# Antibody variants against a Halomonas DUF2188 domain-containing protein

The target is a DUF2188 domain-containing protein from Halomonas: MSKLPTEIRIRRANGDSYAASGGGQRATCSWSPMEAARRCADKLAGENKHRLERLEAQPGDSEAGVLYRFQVVPLGGEA

The starting Fv, with heavy (HC) and light (LC) chains each numbered sequentially: VH: QVQLQESGPGLVKPSETLSLTCTVSGFPVGSYALHWVRQAPGKGLEWLGVIDTQRITPYNTPFTSRLTISVDTSKNQFSLKLSSVTAADTAVYYCARLAASGNWHWGQGTLVTVSS VL: EIVLTQSPDFQSVTPKEKVTITCRASQSVLDALHWYQQKPDQSPKLLIKHATTLISGIPSRFSGSGSGTDFTLTINSLEAEDAATYYCQQTWQGPLTFGQGTKLEIK

Backbone model:
Amino acid sequence: MSKLPTEIRIRRANGDSYAASGGGQRATCSWSPMEAARRCADKLAGENKHRLERLEAQPGDSEAGVLYRFQVVPLGGEA
Amino acid sequence: QVQLQESGPGLVKPSETLSLTCTVSGFPVGSYALHWVRQAPGKGLEWLGVIDTQRITPYNTPFTSRLTISVDTSKNQFSLKLSSVTAADTAVYYCARLAASGNWHWGQGTLVTVSS
Amino acid sequence: EIVLTQSPDFQSVTPKEKVTITCRASQSVLDALHWYQQKPDQSPKLLIKHATTLISGIPSRFSGSGSGTDFTLTINSLEAEDAATYYCQQTWQGPLTFGQGTKLEIK
């Protein structure tokens, strides 16, 4: 079956929160970058239906303000 | 400016509920994530939980069944209730605001003693 | 849960000496690690945010370095008022955690 190749990128938004975006979704968290990523992934793949794998930085990330990258990995066996 | 101040009873009996209030000023209570942290006498700092701007309340694992954090926007306060307390819950309790910029604003702390 | 382990637990130091305190995370927190100073009967005071950024008003003898899992707080030329307990803290993911603390005393 097809895989979900969506990446989530984390940026700092206005210094007060972390902003996660990817796959046409966005989420924020004012206290944790992983929580921002999790909230974004919940919108993409459903609560408790995914896990996040940390990805290495890519060339140009610092210039683009990308702090962190994640791969959304769907849990097997969609119900 | 930004200020946080804890208040509540300093003595709580075992098995009862510890209840604290943090009064904030300089910002609307619902506009930032607000945290509770405690420190037992002579011990380190322990994060209890947070209520964020979306009203999500993640709690530290040992407290998930006993802890409630809530907000009262009309009073510009947020609160902690910790049920079924024991002597191990004796600590200084701090409220704090954390922004992603990494600047925490801490209250002065309030000592709560659990004793019969 | 991300465990932060500080070293040393305790250090007795002479004024004017350089002091190094380390914090090791059980998994990467990238740069989401912060350092606090706490004196008896006081709230924790933020010294360094995001591993390396000195907070406004904190003396320049304090500095932070590291990323990922290994972090260092340095006090260059210790002063008497630096006697305190120091904590690292991570905000990478919940639950937020602190190191166990490093107590510095003056010889």

All structures and changes in binding described here are computed predictions, unconfirmed by measurement.

## LC L30V

Set against the starting design, LC L30V is predicted to bind far better, and it becomes the current lead. The valine in CDR-L1 rests against target R54 and Y68, just as the leucine does. What changes is nearby, where LC W92 now also reaches target R54. The shorter side chain may leave the tryptophan room to settle against these strand residues.

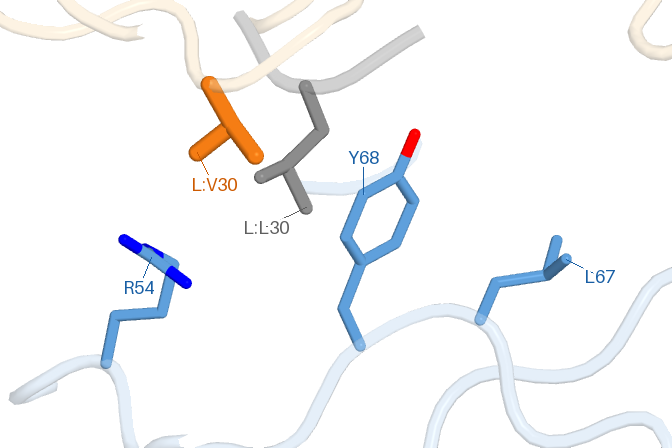
LC L30V, with the old side chain in gray, the new one in orange, and target R54, L67 and Y68 in blue. Each close-up shows one of several predicted models, with close polar atoms joined by dashes; the text goes by what most predictions agree on, which may be fewer bonds.

## HC P58I

With HC P58I, the interface is expected to be neither stronger nor weaker, so the proline stays. Either residue at this CDR-H2 position lies against target W31, and exchanging one nonpolar surface for another seems to offer that ring nothing extra.

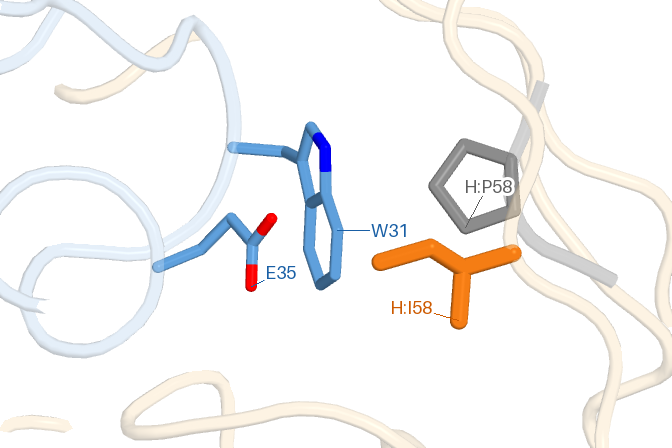
HC P58I beside target W31 and E35.

## HC D52T/S101R

Predicted binding of the HC D52T/S101R variant falls far behind that of the current lead, and neither edit is kept. In CDR-H2, HC D52 forms a salt bridge with target R39, which the neutral threonine only grazes. In CDR-H3, HC S101 hydrogen-bonds to target D16; the arginine gives that up to lie against target L67 and R12, bringing positive charges together.

The hydrogen bond from HC Q54 to the target T28 backbone also goes, as does the contact of HC P58 with target W31. New hydrogen bonds, from the HC G102 backbone to target D16 and from LC H50 to target Y18, evidently do not compensate. Both edits look electrostatically unfavorable, but we cannot divide the loss between them.

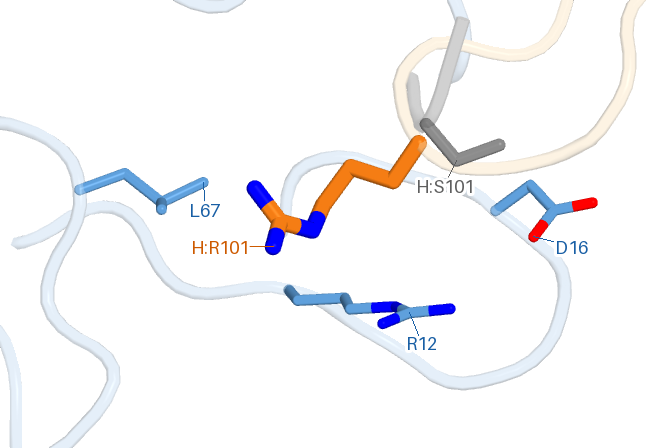
HC S101R with target R12, D16 and L67.

## HC P58G

HC P58G is probably a neutral change in the modelling and is not carried forward. Glycine gives up the proline's contact with target W31, while HC I56 comes to rest against target R39. Either that gain offsets the loss, or the proline contributes little to begin with.

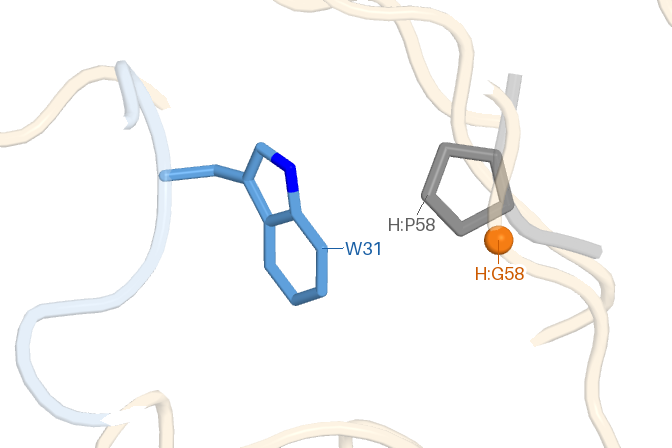
HC P58G next to target W31.

## HC N103K

Compared with the current lead, HC N103K is predicted to be about equivalent, so the asparagine remains. This CDR-H3 residue only brushes target D16, and the lysine finds no lasting partner. One might expect it to pair with that aspartate, but no such salt bridge appears.

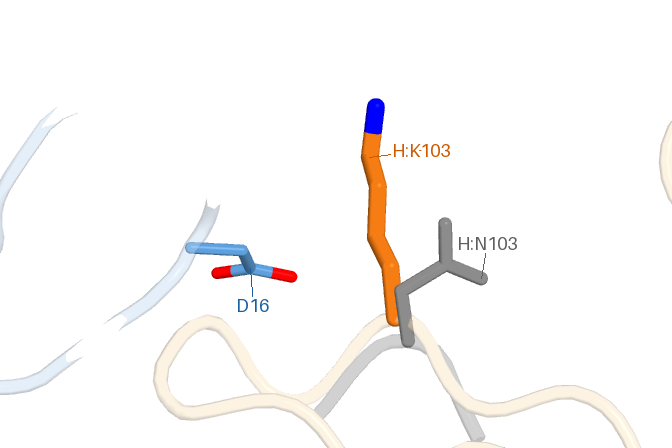
HC N103K and target D16.

## LC V30Y/W92A

Under LC V30Y/W92A, the modelled interface becomes far weaker, and the pair is dropped. The tyrosine keeps the valine's contacts with target R54 and Y68. In CDR-L3, alanine preserves the main-chain hydrogen bonds to target S32 and M34, but loses all the tryptophan's packing across target P33, M34, R54, Y68 and F70. Uncovering that largely hydrophobic patch is the likelier cause, although this variant cannot clear the tyrosine.

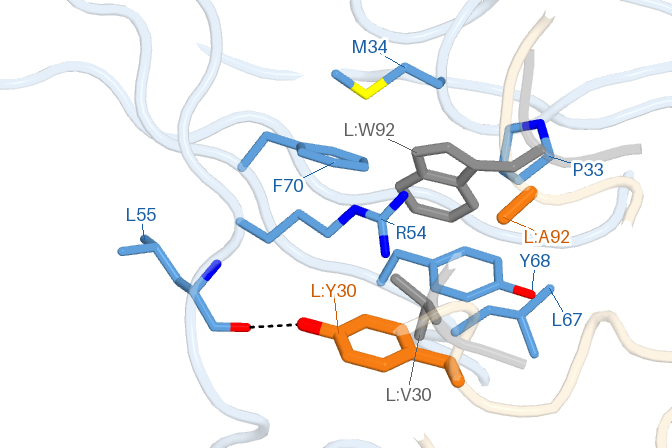
LC V30Y/W92A among target P33, M34, R54, Y68 and F70.

## HC P58H/A99G

The HC P58H/A99G variant surpasses the current lead in predicted binding and takes its place. Histidine takes over the proline's contact with target W31. In CDR-H3, HC A99 sits against target D16, whereas the glycine only skims target D16 and S30.

These contacts do not readily explain the gain. An imidazole might suit the target's indole better than proline, isoleucine or glycine does, or the new glycine might let CDR-H3 relax. Neither edit is tested alone, so the credit belongs to the pair.

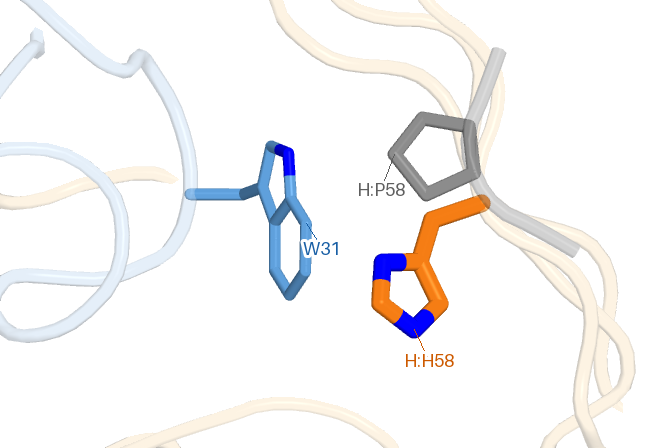
HC P58H alongside target W31.

## HC G99E

HC G99E is predicted to make a worse binder, and the glycine is retained. Where glycine makes only glancing contact, glutamate puts a negative charge close to target D16. The neighboring HC A100 gains packing against that aspartate but loses its backbone-to-backbone hydrogen bond with it. Repulsion between the carboxylates plausibly pushes the two loops out of register.

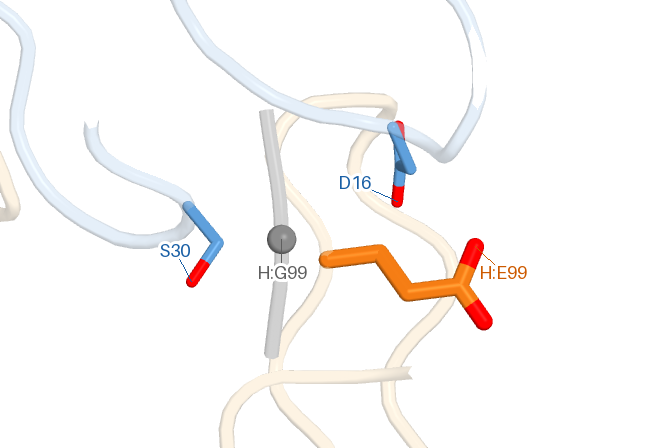
HC G99E with target D16 and S30.

## HC I56L

Relative to the current lead, HC I56L is computed to bind about equally well, and it is left aside. Both isomers make only marginal contact from CDR-H2 with target R39, so the position of the branch seems to matter little.

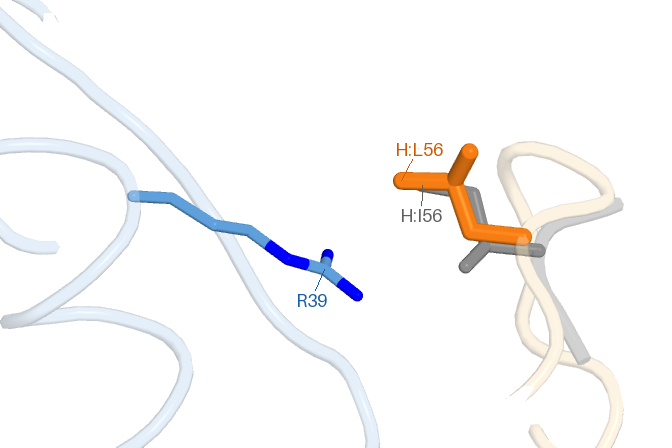
HC I56L near target R39.

## LC W92K

With LC W92K, the interface is expected to become far weaker, so the tryptophan stays. Like alanine, lysine keeps the main-chain hydrogen bonds to target S32 and M34 while losing the packing against target P33, M34, R54, Y68 and F70. LC D31 also stops leaning on target Y68.

This time the position is changed alone, which shows that its backbone bonds are not enough in the model. A flexible, charged chain is presumably a poor substitute for a broad indole on a nonpolar surface bordered by arginine.

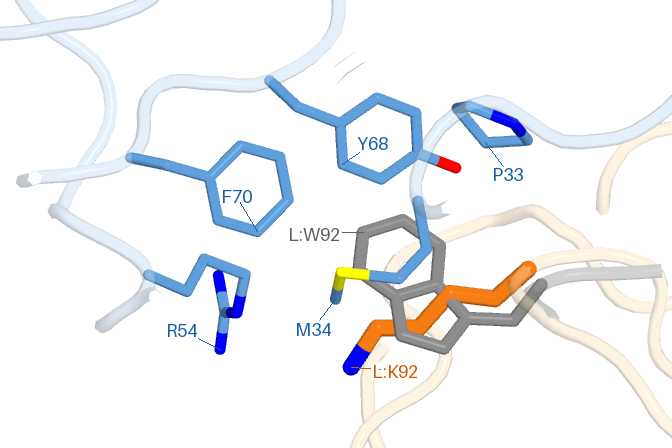
LC W92K amid target P33, M34, R54, Y68 and F70.

## HC Y32A

Predicted binding of the HC Y32A variant resembles that of the current lead, which stands unchanged. The CDR-H1 tyrosine lies against target D16, and alanine makes no persistent contact. An aromatic ring at the interface can therefore be dispensable, perhaps because a small, charged partner offers it little nonpolar surface.

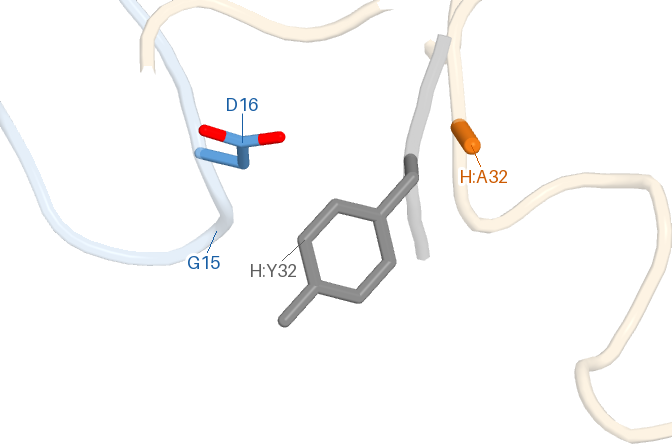
HC Y32A beside target G15 and D16.

## HC L98G

HC L98G is predicted to give a better binder and joins the current lead. The CDR-H3 leucine only grazes target S30 and W31, and the glycine is similarly peripheral to those residues and to target D16. The clearer changes lie elsewhere: the HC G99 backbone gains a hydrogen bond to target D16, while HC H35 loses its packing against target W31. Consecutive glycines may let the loop turn its main chain toward the aspartate, a gain that would outweigh the lost contact.

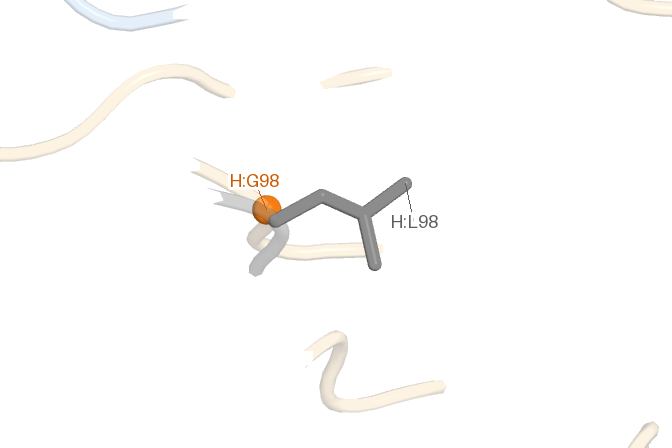
HC L98G, with no target residue near enough to be drawn.

## HC A100Y

Against the current lead, HC A100Y comes out worse in predicted binding and is not kept. The CDR-H3 alanine fits against target R12, S17 and Y18 while its backbone bonds to target D16. Tyrosine extends the packing to target D16 and L67 and keeps the backbone-to-backbone bond, but loses the other main-chain hydrogen bond to that aspartate. The bulky ring probably gains its extra surface at the expense of the loop's polar fit.

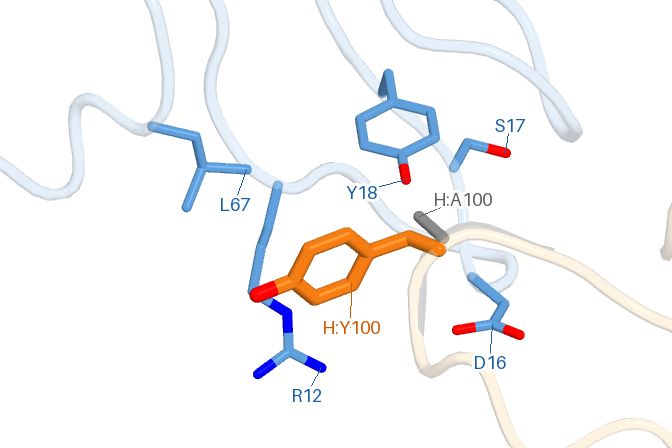
HC A100Y with target R12, D16, S17, Y18 and L67.

## LC H50I

Under LC H50I, the computed interface is about as strong as before, and the histidine remains. It makes slight contact from CDR-L2 with target Y18, and isoleucine makes none that lasts, as one would expect of a position on the rim.

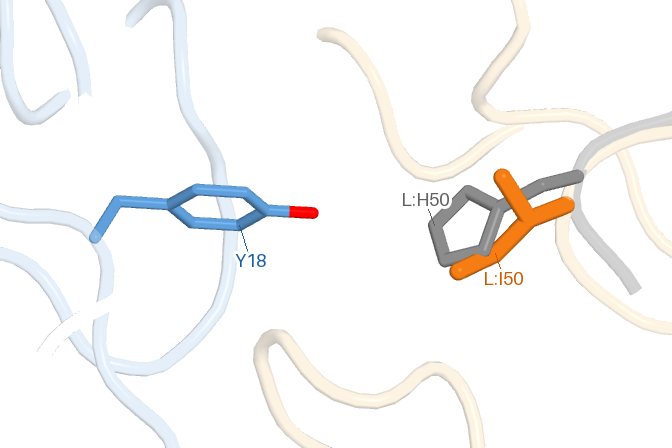
LC H50I and target Y18.

## LC D31E

Binding by the LC D31E variant is predicted to be much like that of the current lead, so the edit is not adopted. Either acid in CDR-L1 hydrogen-bonds to target Y68 and rests against it. There appears to be room for the extra methylene, but no benefit from it.

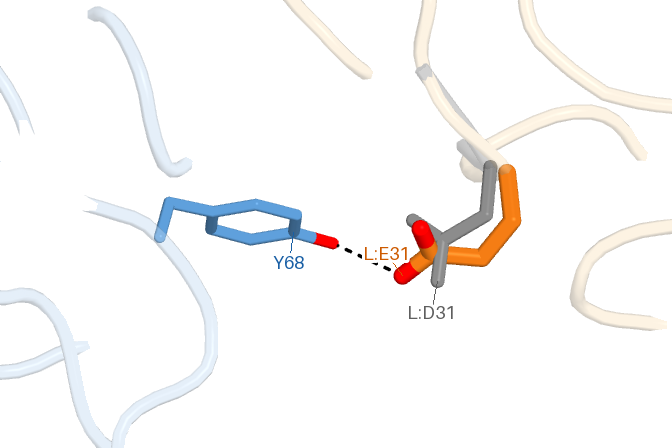
LC D31E next to target Y68.

## LC L30V with HC P58H/L98G/A99G

The best design overall carries LC L30V and HC P58H/L98G/A99G. It is predicted to bind far better than the starting design, and its interface is modelled with confidence.

Its sequence is: VH: QVQLQESGPGLVKPSETLSLTCTVSGFPVGSYALHWVRQAPGKGLEWLGVIDTQRITHYNTPFTSRLTISVDTSKNQFSLKLSSVTAADTAVYYCARGGASGNWHWGQGTLVTVSS VL: EIVLTQSPDFQSVTPKEKVTITCRASQSVVDALHWYQQKPDQSPKLLIKHATTLISGIPSRFSGSGSGTDFTLTINSLEAEDAATYYCQQTWQGPLTFGQGTKLEIK

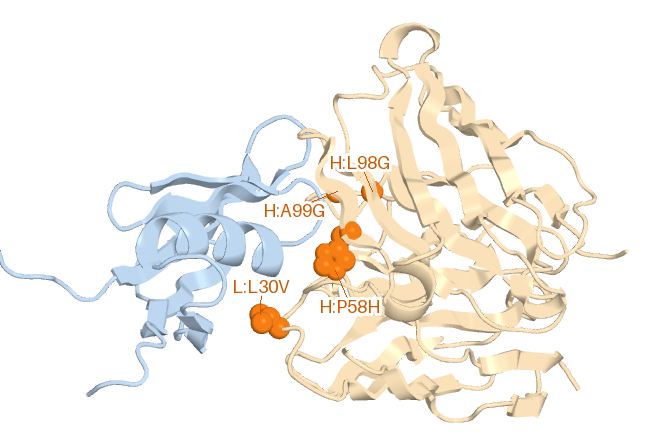
The whole complex, with the target in pale blue, the binder in pale orange, and LC L30V and HC P58H/L98G/A99G as orange spheres.

## What the predictions favor against this target

On the light chain, the predictions favor tryptophan at LC 92, spanning target P33 and M34 on the helix and R54, Y68 and F70 on the strands. Beside it, LC 30 does much better with valine than with leucine, while LC 31 can meet target Y68 with either acid.

In CDR-H3, they favor small residues, apparently because these let the main chain bond to target D16. The best design has glycines at HC 98 and 99, alanine at HC 100 and serine at HC 101. Target W31 is surrounded by HC A33, V50 and H58 together with LC L96, and HC D52 supplies an acid for target R39. The case for HC H58, D52 and S101 is less certain, since it rests on paired edits.

HC 32, 56 and 103 and LC 50 tolerate the edits tried without gaining from them. The predictions argue against removing the indole at LC 92, adding bulk at HC 100, placing an acid beside target D16 and, probably, placing a positive charge beside target R12 or giving up the salt bridge to target R39.